# Fitting a minibinder to a GST C-terminal domain

How does a small helical protein hold on to a greasy patch on another protein? It must match nonpolar side chains to the patch without crowding it, while accommodating the polar groups around the rim. Here the patch belongs to a GST C-terminal domain-containing protein from flowering plants (Mesangiospermae), and the binder has 70 residues and three helices.

Target: MQKYIAEKVNPDEQYVWARNHIRKGLEALEKLLHDYAGKYATGDEVYLADCFIAPQLYGAIKRFSLDMTPYPLLSRLNEAYNQLPAFVDSAPENQPDTPV

Starting binder: RNITPEELERAKKVARIIKRAMRDPSSEEEREFLAYAARAARRVVREQTGNEEPVDRDVRILLEVWREVQ

In silico complex, binder last:
Amino acid sequence: MQKYIAEKVNPDEQYVWARNHIRKGLEALEKLLHDYAGKYATGDEVYLADCFIAPQLYGAIKRFSLDMTPYPLLSRLNEAYNQLPAFVDSAPENQPDTPV
Amino acid sequence: RNITPEELERAKKVARIIKRAMRDPSSEEEREFLAYAARAARRVVREQTGNEEPVDRDVRILLEVWREVQ
């Protein structure tokens, strides 16, 4: 499919296109991390890579409604991140005002 | 705790894949992603070190990695 007139792309086509690119990215992440993931992305401790992966998984699931069934390693990481206050408290939906 | 060269290289590979998946993203989606990543990095480093000064450095490294990957 060629893009001759990019400025005429409607929002629904952009959403489908974005979901396709995110799926390819998740597939690539799944393969990359397979060789060295432990409890987290690079072992048993959280490192810089996890700080990129958790927000991407959030977007894939919460913003783009992607099915994570094809990505069992990433699904496990997402569950692990959801047990960490550092990531849970950082999620966009959990940014509270602090009245106290 | 200092980031090793190996950890940095693995983070760059991850960031590159994610950035390519965002090819032509809205600026709002990228901004939300980076804000989340930075908040998480701050909290993680603070928990691992108990020290605020390394937090700013590690967040700058995270943002620099993102800016530089293609």
């Amino acid at each position: 499919m060629q893009k001759y007139i990019a400025e005429k792309v409607n929002p629904d086509e952009q959403y489908v296109w974005a979901r396709n690119h995110i799926r390819k990215g998740l597939e690539a992440l799944e393969k990359l991390l397979h060789d060295y993931a432990g409890k987290y992305a690079t072992g048993d401790e959280v490192y810089l890579a996890d700080c990129f992966i958790a927000p991407q998984l959030y977007g894939a699931i919460k913003r783009f409604s992607l099915d994570m069934t094809p990505y069992p390693l990433l699904s496990r990481l997402n569950e692990a991140y959801n047990q960490l206050p550092a990531f849970v408290d950082s999620a966009p939906e959990n940014q509270p005002d602090t009245p106290v | 705790r200092n980031i090793t060269p190996e950890e940095l290289e693995r983070a760059k590979k991850v960031a590159r894949i994610i950035k390519r998946a965002m090819r032509d993203p809205s600026s709002e989606e990228e901004r939300e992603f980076l804000a989340y990543a930075a908040r998480a990095a701050r909290r993680v480093v603070r928990e691992q070190t108990g020290n605020e000064e390394p937090v700013d450095r590690d967040v700058r490294i995270l943002l620099e990695v993102w800016r530089e990957v293609q």

All structures and binding effects described here come from computation rather than measurement. Each design makes its replacements in the running best, initially the starting binder, and is compared with it.

## Y36L

Binder Y36, in helix 2, rests against target P55, Y58, S90, A91 and P92 and hydrogen-bonds to the backbone of F87. The Y36L variant's predicted affinity falls sharply.

No reliable bound arrangement emerges, so new contacts cannot be described. Leucine lacks both the broad ring and the hydroxyl, and either loss could matter.

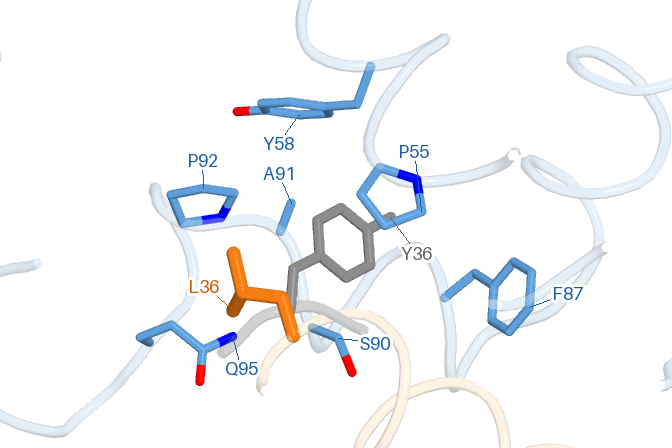
Y36L near target P55, Y58, F87 and P92, with the old side chain gray, the new one orange and target residues blue. Only one of the repeated predictions is pictured each time, with dashes for its possible hydrogen bonds; the text goes by what most predictions agree on, which may be fewer bonds.

## V14A

Binder V14, in helix 1, touches target L29 and I53. With V14A in place, the binder is predicted to roughly match the running best.

Alanine keeps only I53, suggesting that this position's contact with L29 is dispensable. Valine stays.

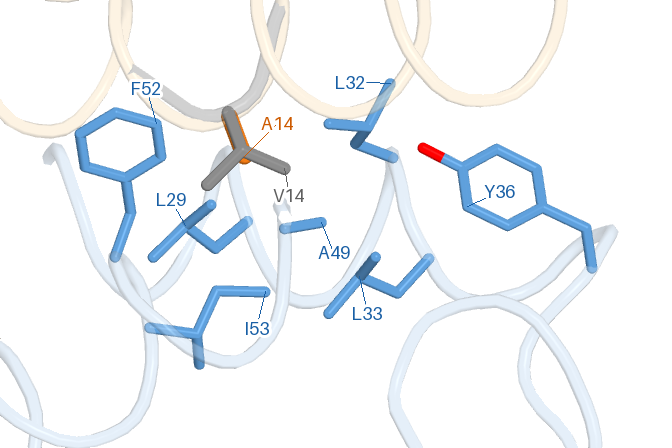
V14A near target L29 and I53.

## Q48E

In helix 2, binder Q48 hydrogen-bonds to the backbone of target V46. Q48E leaves predicted affinity about where it was.

Glutamate makes no lasting target contact, while binder R1 gains a salt bridge with target E45. The changes may offset each other, or both may matter little. Glutamine is kept.

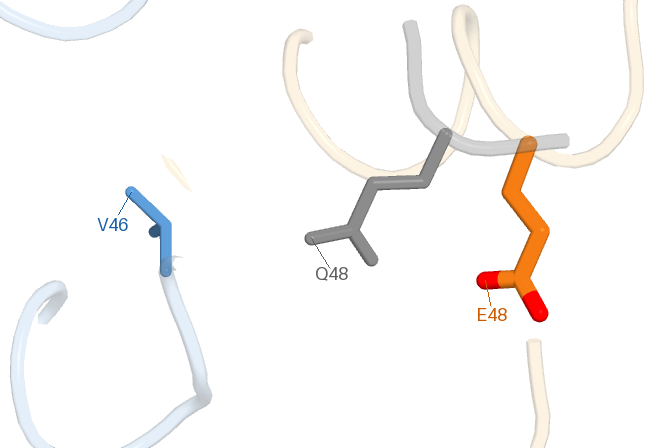
Q48E beside target V46.

## F33W

Binder F33, in helix 2, lies against target F52, P55 and Q56. Carrying F33W, the binder underperforms the running best in predicted binding.

Tryptophan keeps F52 and P55 but loses Q56. Binder I18 also leaves target L29, and binder Y36 loses its hydrogen bond. The larger ring probably disturbs how both helices sit.

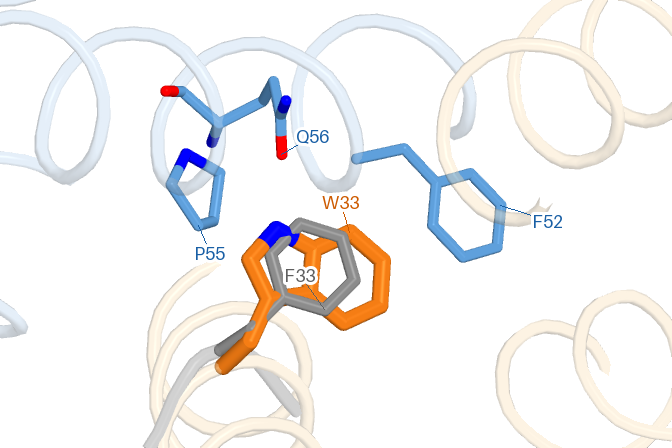
F33W among target F52, P55 and Q56.

## V14E/M22I

Both replacements fall in binder helix 1, where V14 meets target L29 and I53 and M22 only grazes target Q56. This variant's modelled binding falls far below the running best.

I22 still grazes Q56, while E14 trades its former partners for target L33. Since alanine is tolerated at 14, the cost of burying a charge is a plausible cause, although M22I cannot be excluded.

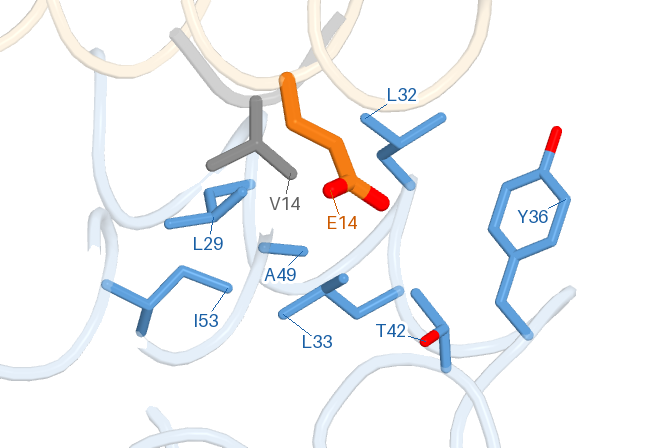
V14E near target L29, L33 and I53.

## E32H

Binder E32, in helix 2, forms a salt bridge with target R63 and touches P92. Should the binder carry E32H, its affinity is expected to hold roughly steady.

Histidine only brushes R63. Exposed salt bridges often contribute little because water competes for both charges, which may apply here. Glutamate remains.

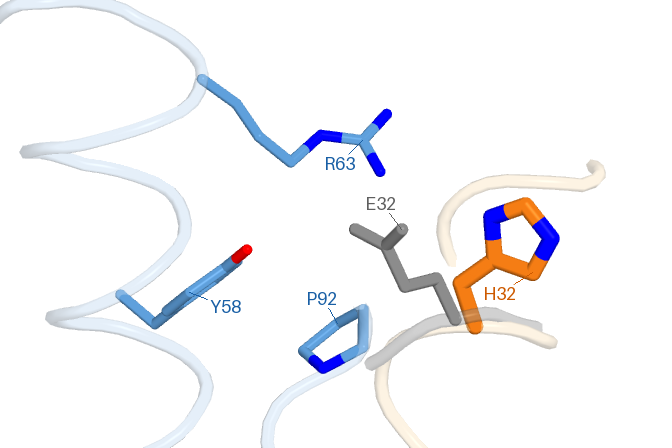
E32H near target R63 and P92.

## I18L/A40E

Binder I18, in helix 1, contacts target L29, F52 and Q56. Binder A40, in helix 2, sits against target F87, and its backbone hydrogen-bonds to S90. The I18L/A40E variant's predicted affinity drops steeply.

The model finds no convincing placement for it. Glutamate may be too large and charged for the space beside F87, or leucine's different branching may fit poorly; this design cannot separate the two.

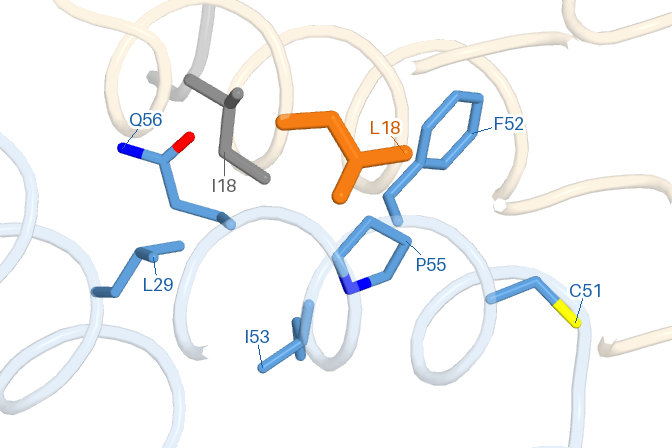
I18L, with the variant laid onto the earlier design's pose, near target L29, F52 and Q56.

## D24G

Binder D24, at the end of helix 1, makes only glancing contact with target W17. With D24G in place, the binder is predicted to outbind the running best, and it takes over that role.

Glycine itself just skims target W17, A18 and H21. The gains lie elsewhere: binder P25 reaches target A18, V14 reaches A49, and I18 reaches I53. Glycine permits backbone angles that other residues find costly, so it may let the helix end and adjoining loop settle closer.

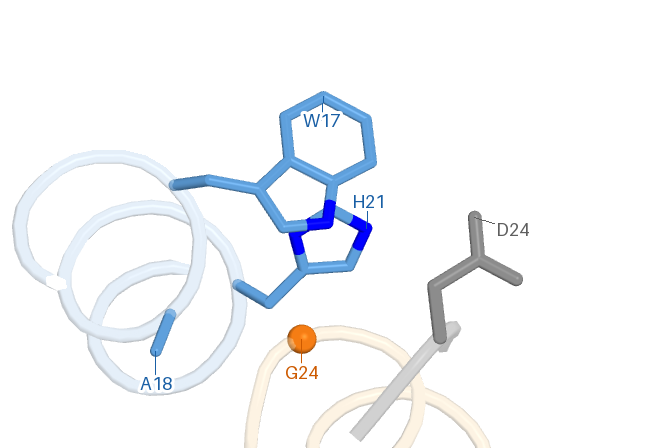
D24G near target W17, A18 and H21, with the old binder laid onto the new pose.

## A41F/W66D

Binder A41, in helix 2, touches target C51, and binder W66, in helix 3, leans on target F52. A41F/W66D greatly weakens predicted affinity.

F41 contacts target L48 as well as C51, but D66 has no persistent partner, and binder I18 loses target L29. Crowding at 41, exchanging an aromatic ring for a charge at 66, or both could be responsible.

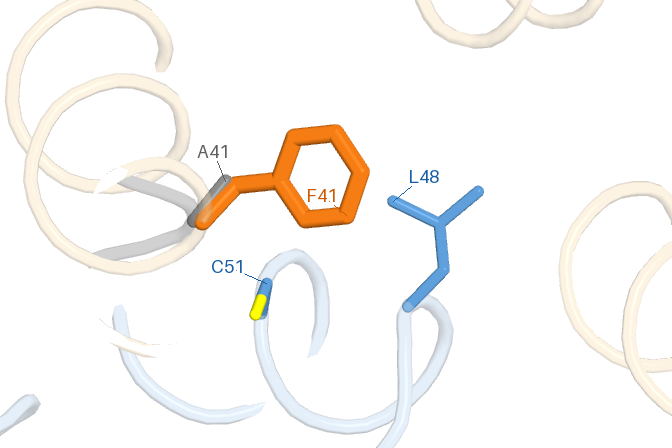
A41F beside target L48 and C51.

## I3F

Binder I3, in the opening loop, has little contact beyond brushing target L48. The binder carrying I3F roughly matches the running best in modelled binding.

Phenylalanine settles against target Y47 and L48 without clear benefit, perhaps because ordering a flexible terminus costs what the contact earns. Isoleucine stays.

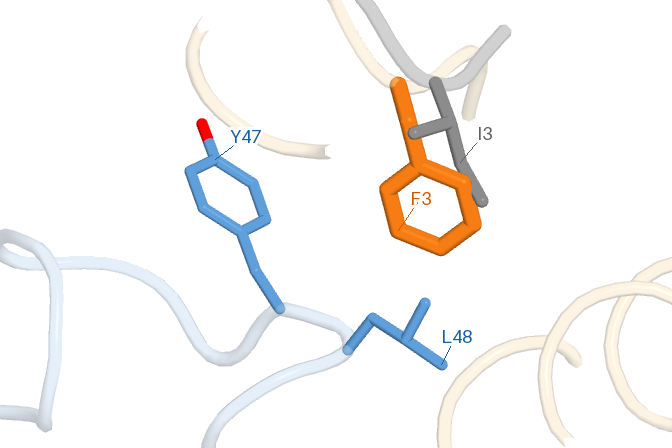
I3F beside target Y47 and L48.

## A15V/F33M

Binder A15, in helix 1, and F33, in helix 2, both touch target F52, with F33 also meeting P55 and Q56. The A15V/F33M variant's predicted binding trails the running best.

V15 retains F52, whereas M33 keeps only P55. As with F33W, binder I18 loses target L29. Phenylalanine's shape may suit position 33 particularly well, though valine's added bulk could also contribute.

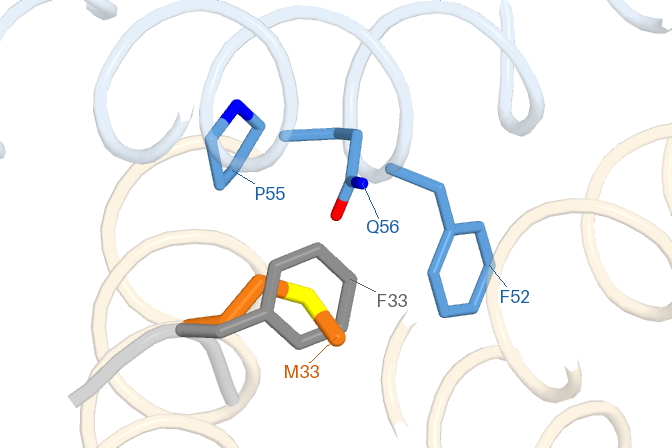
F33M near target F52, P55 and Q56.

## R10K/A11V

In helix 1, binder R10 lies against target Y36 and T42, and binder A11 against target L48 and A49. Should the binder carry R10K/A11V, its affinity is predicted to rise. This design, which retains D24G, becomes the running best.

K10 keeps arginine's partners, while V11 adds target F52. Binder E7 gains a hydrogen bond to target T42 and binder I3 meets Y47, although some contacts lapse, including binder V14 with target A49. Valine plausibly fills spare nonpolar space, but neither replacement is tested alone.

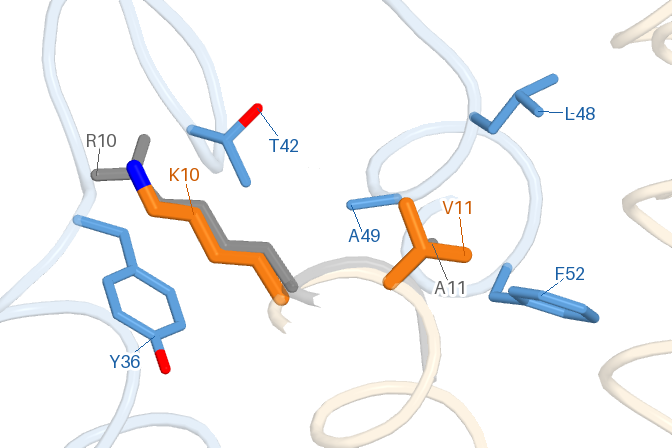
A11V and R10K near target Y36, T42, L48, A49 and F52.

## A37W

Binder A37, in helix 2, sits just at the edge of contact with target C51, F52 and P55. The A37W variant's computed affinity decreases.

Tryptophan presses against C51 and F52, but binder F33 loses F52 and binder D58 loses its hydrogen bond to target Y47. The big ring seems to displace existing contacts rather than fill a vacancy.

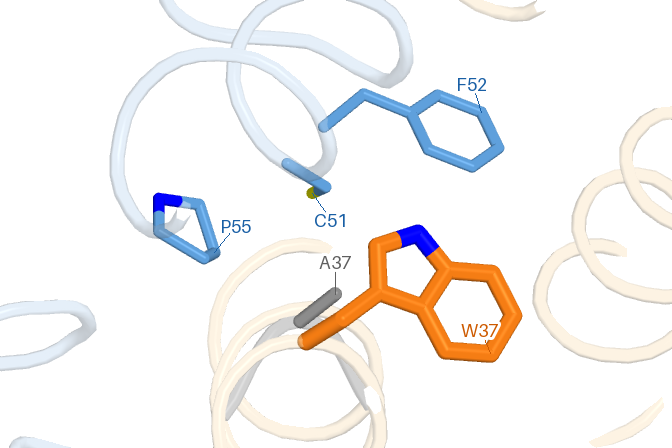
A37W among target C51, F52 and P55.

## V65P

Binder V65, in helix 3, rests on target F52. With V65P in place, the binder is predicted to underperform the running best by a wide margin.

Proline holds no stable target contact, and the bond between binder D58 and target Y47 disappears. Lacking a backbone amide hydrogen, proline probably distorts the helix as well as giving up valine's packing.

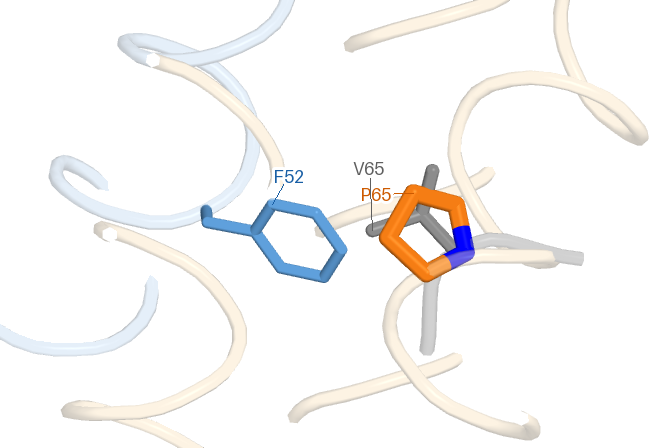
V65P beside target F52.

## R43I

Binder R43, in helix 2, touches target A86 and D89 and hydrogen-bonds to S90. R43I leaves modelled affinity essentially unchanged.

Isoleucine retains only A86, and binder R39 loses the hydrogen bond from its backbone to S90. These rim interactions apparently contribute little on balance. Arginine is retained.

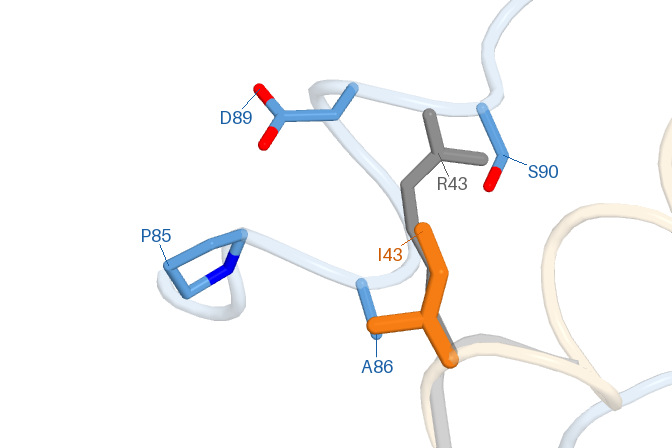
R43I near target A86, D89 and S90.

## A40S

Binder A40 contacts target F87 and bonds through its backbone to S90. The binder carrying A40S is on a par with the running best in predicted binding.

Serine touches target C51 and F87, without the S90 bond. Its tolerance suggests that a small side chain fits here even if polar. Alanine stays.

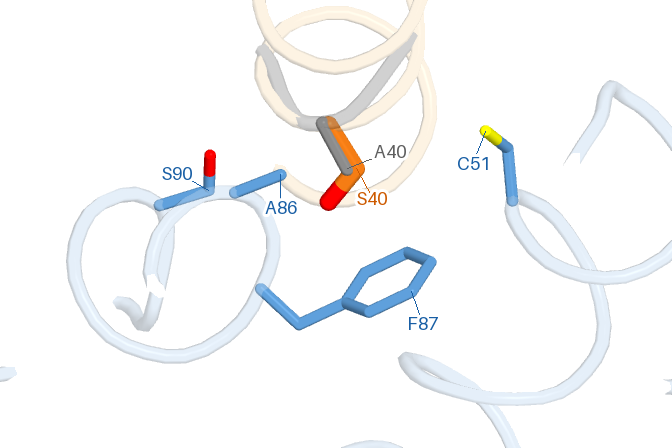
A40S near target C51, F87 and S90.

## The resulting binder

The best design overall carries R10K/A11V/D24G and is predicted to bind far better than the starting binder, with a confidently modelled interface.

Final binder: RNITPEELEKVKKVARIIKRAMRGPSSEEEREFLAYAARAARRVVREQTGNEEPVDRDVRILLEVWREVQ

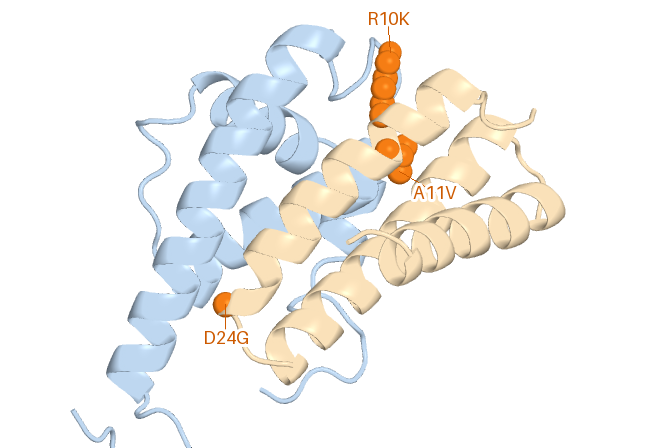
The final complex, with the target pale blue, the binder pale orange and side chains that differ from the start as orange spheres.

## What this target wants

The predictions favor closely fitted nonpolar side chains around target F52, which binder V11, A15, I18, F33, L62, V65 and W66 approach from all three helices. Phenylalanine is preferred at binder position 33, and tyrosine at 36, where it spans target P55 to P92 and bonds to the F87 backbone.

Elsewhere on the binder, the models favor glycine at 24, lysine at 10 together with valine at 11, a small nonpolar residue at 14, and small residues at 37 and 40. Peripheral positions 3, 32, 43 and 48 tolerate the replacements tried.

The predictions argue against tryptophan at 33 or 37 and proline within helix 3. They also caution against acidic residues at 14, 40 and 66, although each is tested only alongside another replacement. Added contact appears useful only when it preserves the fit of the surrounding core.